Client: What is the target?

Consultant: It is a DNA-binding transcriptional regulator of the MarR family from Bacteroidota, possibly just one domain of the protein.

Client: I have a 78-residue minibinder for it.

Target: MKELNTILKTASQLPLSRQTVINVFLSNTVVKNQLLEVLKPHDLSLEQFNVLRILRGQKGNPLNLQDIQERMINKMSNTTRLIDKLILKDCVKRTECKNNRRKIELYITKTGLDKLKDLDQLVNSTEEKITKNLNADELEQLNALLSKLQL

Starting binder: SIVKFYKFESKEQEEILEKAMNKVFEKRDENGNVPVEVAEKILNDGYEKAKEYLDDKDDDDFESKFQDFSALVIYLAN

Where does it sit?

Consultant: On a mostly helical site. The binder's first and fourth helices cover a hydrophobic patch around target I22, F25 and L26, while its acidic residues face target K32, K40, R81 and K85. All structures and binding changes here come from computation, with no measurement to confirm them. Each step is compared with the reference, the best design so far.

Client: What does the mutation S1→D do? Serine at the binder's tip only grazes target I7 and K9.

Consultant: Predicted binding is unchanged, so the starting design remains the reference. Aspartate brushes the same residues and target T6. The tip is probably too loosely engaged for its charge to matter.

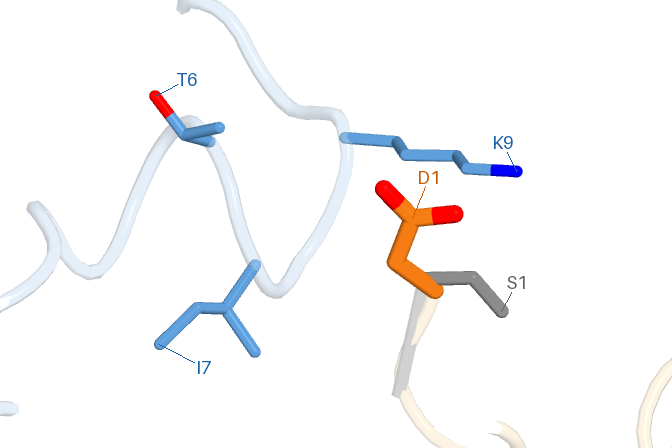
S1→D beside target T6, I7 and K9, with the old side chain gray, the new one orange and target residues blue. Throughout, dashed lines are the polar contacts of just the one model drawn; the text goes by what most predictions agree on, which may be fewer bonds.

Client: And D58→E? This binder loop aspartate rests against target R81 and forms a salt bridge with it.

Consultant: The predicted effect is neutral, and D58 stays. Glutamate still lies against R81 but trades the salt bridge for a backbone hydrogen bond to target K85. The exchange may roughly balance out.

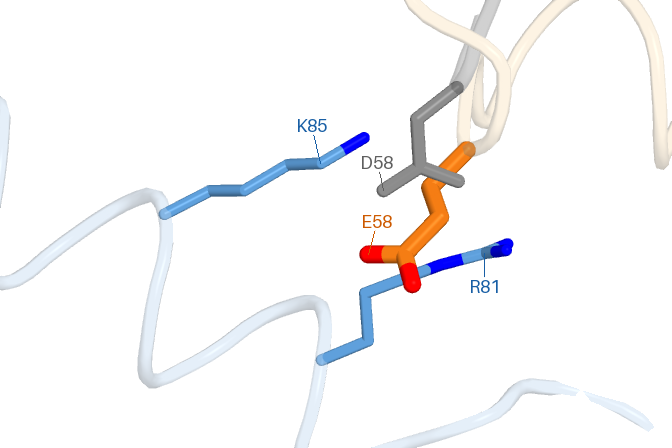
D58→E with target R81 and K85.

Client: What about L76→R, in the binder's fourth helix? The leucine packs against target L8 and I22.

Consultant: This is predicted to impair binding, and it is dropped. The complex has no reliable pose, so arginine's contacts cannot be described. A charge is plausibly unwelcome between those nonpolar side chains.

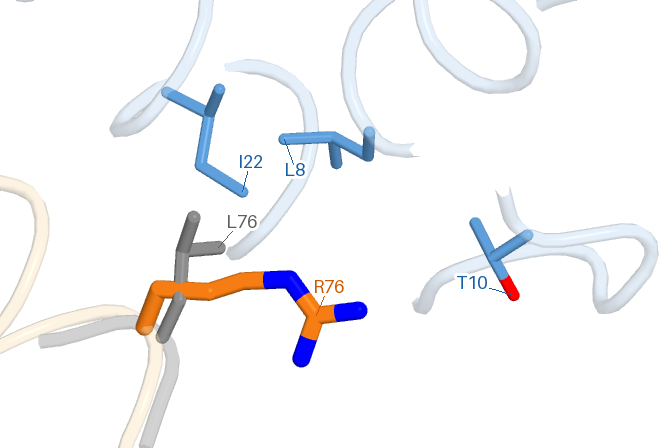
L76→R with target L8, T10 and I22.

Client: Binder E9, in a loop, makes a salt bridge with target K40. How does E9→Y fare?

Consultant: Predicted binding is improved, and this design becomes the reference. Tyrosine hydrogen-bonds to K40 instead. Elsewhere, binder D60 gains a hydrogen bond to target S45, binder D61 one to the backbone of target L46, and binder E63 a salt bridge with target R81. The benefit may come from this better seating of the fourth helix more than from the tyrosine's own bond.

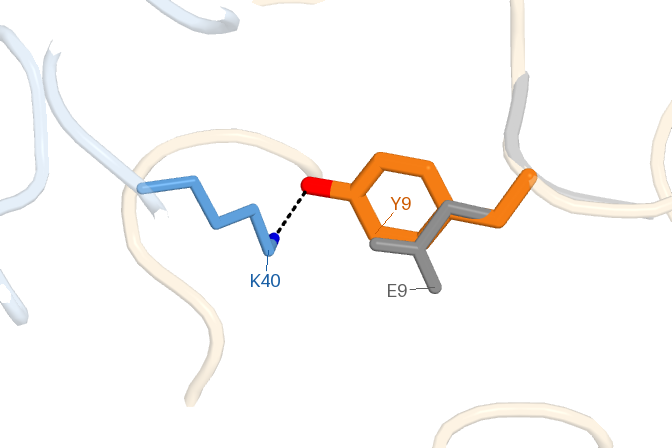
E9→Y with target K40.

Client: What does D58→E do with Y9 in place? Binder D58 now has a backbone hydrogen bond to target K85, besides its packing and salt bridge with R81.

Consultant: Here the predicted effect is negative, so aspartate is retained. Glutamate finds no lasting target contact, and binder D60 loses its hold on target S45. The longer side chain seems to fit less well once this region is more closely engaged. A mutation that is neutral in one background can be costly in another.

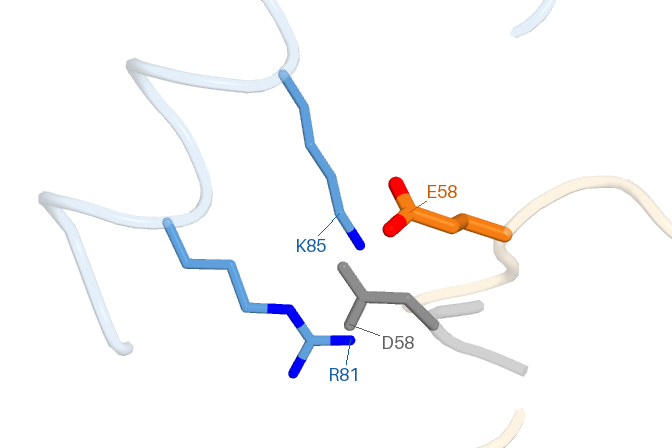
D58→E in the Y9 background, with target R81 and K85.

Client: How about D61→I? That fourth-helix aspartate packs against target L36 and S45 and hydrogen-bonds to the L46 backbone.

Consultant: Predicted binding is reduced, and D61 stays. Isoleucine touches L36, S45 and also target K40, but its side chain cannot accept a hydrogen bond. Binder Y6 gains a bond to target T29, yet binder D60 leaves S45 and binder D58 stops packing on target R81. The aspartate probably helps position its neighbors.

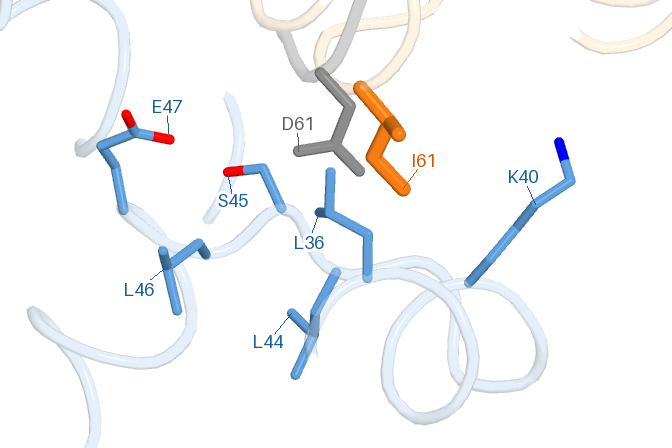
D61→I with target L36, K40, S45 and L46.

Client: In the binder's first helix, I2 leans on target L8. What happens with I2→V?

Consultant: There is no real change in predicted binding, so I2 is kept. Valine gives up the L8 contact, while its backbone hydrogen-bonds to the backbone of target I7. That bond needs no particular side chain and may offset the lost packing.

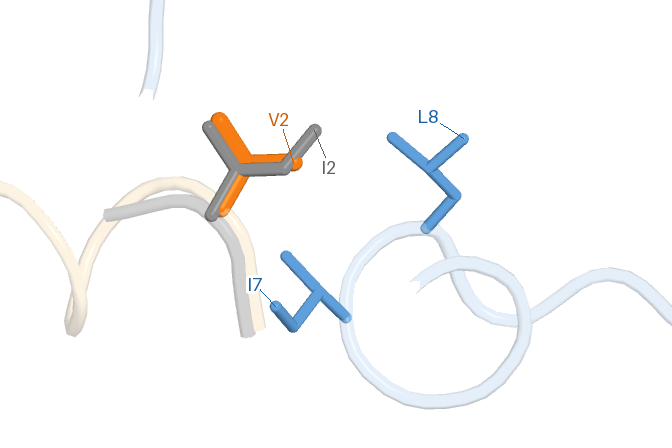
I2→V with target I7 and L8.

Client: And L76→Y, at the binder leucine lying against target L8 and I22?

Consultant: Predicted binding is about the same, and the reference stands. Tyrosine keeps both contacts, binder L72 and Y75 pick up target I22, and binder I2 gains a backbone bond to target I7, all without net benefit. Taken with the arginine result, this suggests the position accepts bulk if it is uncharged and largely nonpolar.

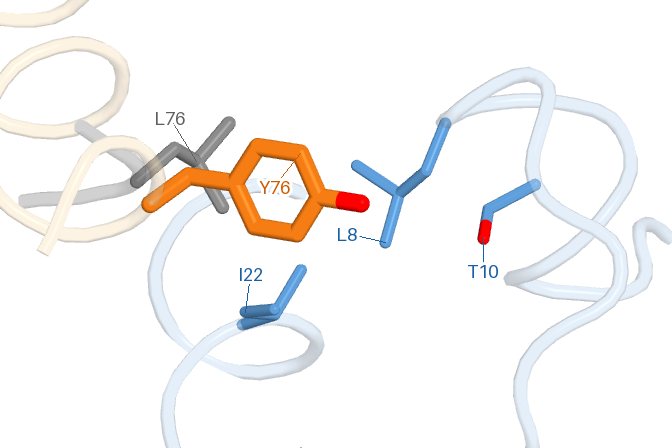
L76→Y with target L8, T10 and I22.

Client: Binder K7 sits in a loop against target N33. What does K7→Y give?

Consultant: It is predicted to impair binding and is not carried forward. Tyrosine reaches target V30 as well as N33, but binder F5 loses its packing on target T29 and its backbone hydrogen bond to N33. Binder D60 also loses its bond to target S45. The ring may gain its contact by nudging the neighboring helix out of place.

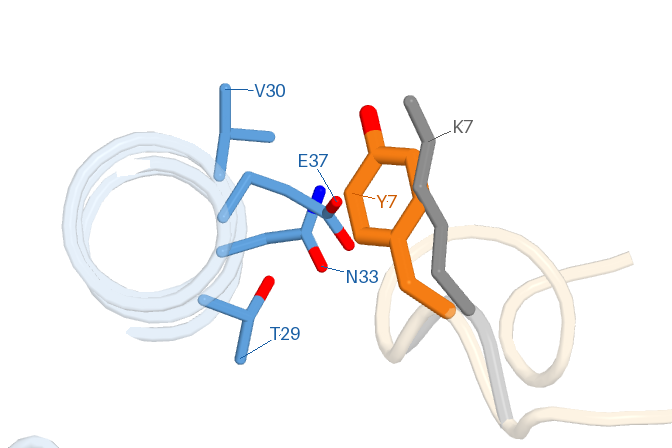
K7→Y with target T29, V30, N33 and E37.

Client: What about D68→W? This aspartate in the binder's fourth helix hydrogen-bonds to target N28 and pairs with target K32.

Consultant: The predicted effect is strongly negative, so D68 remains. Tryptophan packs against target F25 and M76, and binder A71 also reaches F25, but both polar links are gone. So are binder F5's bond to target N33 and binder D58's packing on target R81. Added hydrophobic contact apparently cannot replace a well-placed charge here.

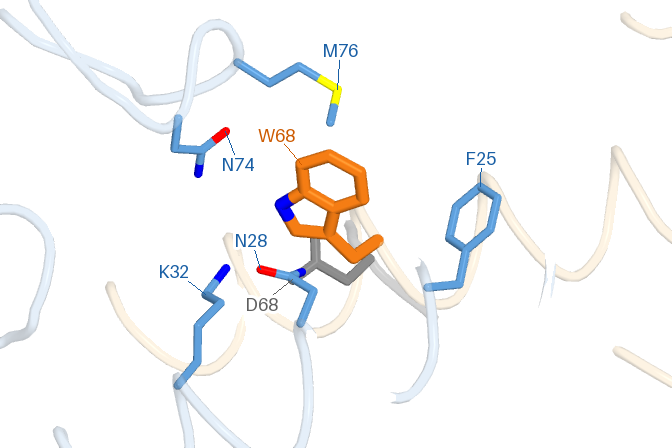
D68→W with target F25, N28, K32 and M76.

Client: E63→R reverses a charge on the same binder helix, where the glutamate forms a salt bridge with target R81. What follows?

Consultant: Predicted binding is unchanged, and E63 is kept. Arginine puts a like charge near R81, while binder K65 gains contact with target L36. The contacts don't readily explain this tolerance, though the E63 bridge may simply contribute little.

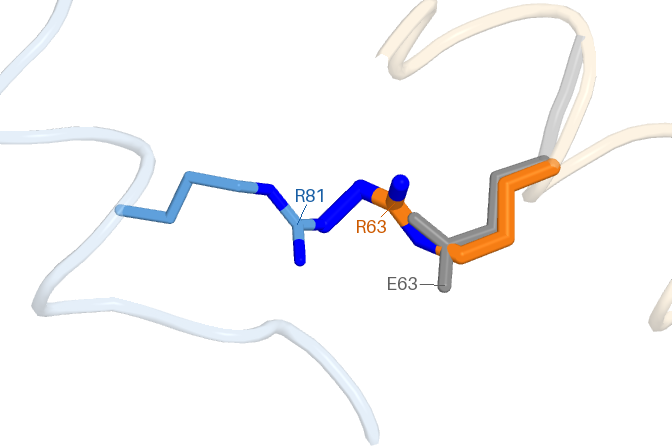
E63→R with target R81.

Client: Binder L72, further along that helix, packs against target F25. How does L72→Q do?

Consultant: Predicted binding is greatly reduced, and the mutation is discarded. No trustworthy pose emerges, so the reason is an inference: glutamine is close to leucine in size, but its polar amide would be poorly satisfied on a hydrophobic patch.

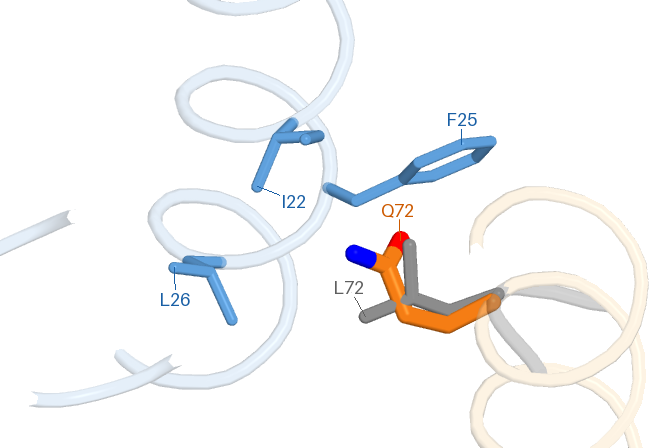
L72→Q with target I22, F25 and L26.

Client: What of D61→M? The binder's aspartate still touches target L36 and S45 and bonds to the L46 backbone.

Consultant: The predicted effect is negative, leaving the reference as it is. Like isoleucine, methionine touches target L36, K40 and S45 without the L46 bond. Binder D58 loses its packing on target R81 and its bond to K85, and binder D60 its bond to S45. With branched and flexible side chains faring alike, the missing carboxylate is the likely cause.

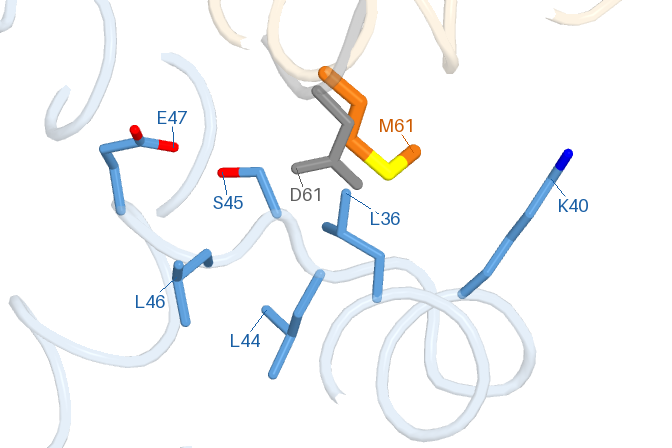
D61→M with target L36, K40, S45 and L46.

Client: And L72→F, replacing the binder leucine that rests on target F25?

Consultant: This is predicted to improve binding, and it joins Y9 in the new reference. Phenylalanine spans target I22, F25 and L26. Binder S64 also gains a backbone hydrogen bond with target K32, and binder K65 packs on target L36. The larger nonpolar ring probably fills the patch more completely, consistent with polar glutamine doing so poorly.

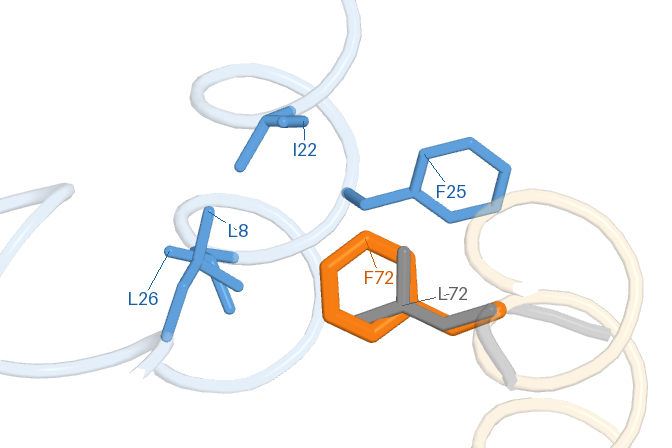
L72→F with target I22, F25 and L26.

Client: What does F5→L do? In the binder's first helix, F5 packs against target I7, L26, T29 and V30, and its backbone bonds to target N33.

Consultant: The predicted effect is positive, so L5 enters the reference. Leucine keeps the N33 bond and the I7 contact but otherwise packs on target E3 and L4. Binder K4 also meets E3, while binder L76 loses target L8. The smaller side chain may let the target's N-terminal segment settle against the binder, though the contacts alone don't show why that trade is favorable.

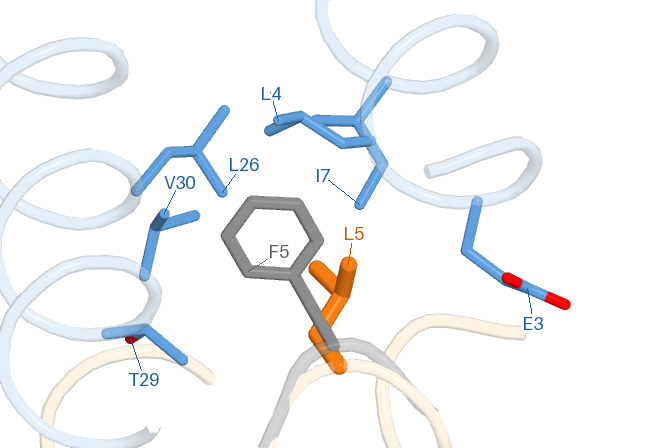
F5→L with target E3, L4, I7, L26, T29 and V30.

Client: How about D68→H? The binder's aspartate still links to target N28 and K32.

Consultant: Predicted binding is sharply reduced, so D68 stays. Histidine preserves a hydrogen bond to N28 and packs on it and on target F25, and binder L76 gains contact with target I22. As with tryptophan, though, the K32 salt bridge disappears. That points to the negative charge as the key feature, although ring bulk could also hurt.

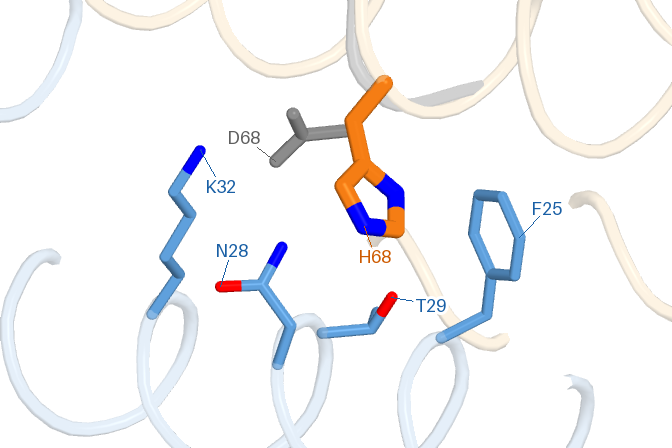
D68→H with target F25, N28, T29 and K32.

Client: Which design comes out best overall?

Consultant: The one carrying E9→Y, L72→F and F5→L. Its predicted binding is greatly improved over the start, and its modelled interface is confident.

Final binder: SIVKLYKFYSKEQEEILEKAMNKVFEKRDENGNVPVEVAEKILNDGYEKAKEYLDDKDDDDFESKFQDFSAFVIYLAN

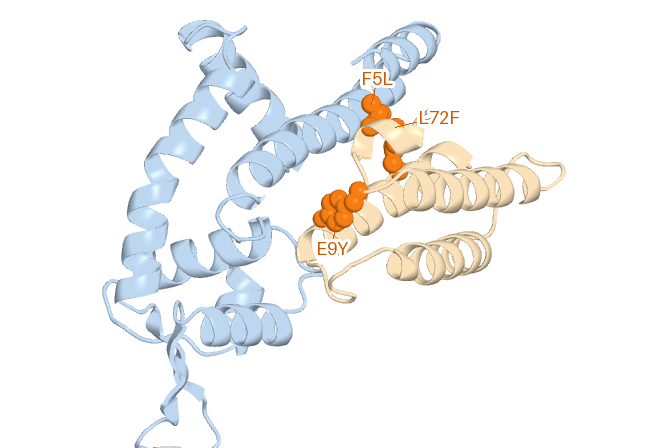
The final complex, with the target pale blue, the binder pale orange and side chains that differ from the start as orange spheres.

Client: So what does this target want from a binder?

Consultant: The predictions favor hydrophobic packing alongside precisely placed aspartates. Binder position 72 does best with phenylalanine over target I22, F25 and L26, with binder Y75 beside it. Leucine is favored at binder position 5, against target E3, L4 and I7. Tyrosine is favored at binder position 9, perhaps indirectly, since it is not among the final design's contacts.

On the polar side, they favor binder D68 for target N28 and K32, binder D61 for the target L46 backbone, and short D58, alongside binder D60, for target R81 and K85. Binder positions 1, 2 and 63 tolerate the mutations tried, and 76 accepts leucine or tyrosine.

The predictions argue most strongly against glutamine at binder position 72 and rings in place of D68. They also disfavor arginine at 76, hydrophobic residues at 61 and tyrosine at 7. Extra packing does not appear to pay when it costs a well-placed hydrogen bond or the salt bridge to target K32.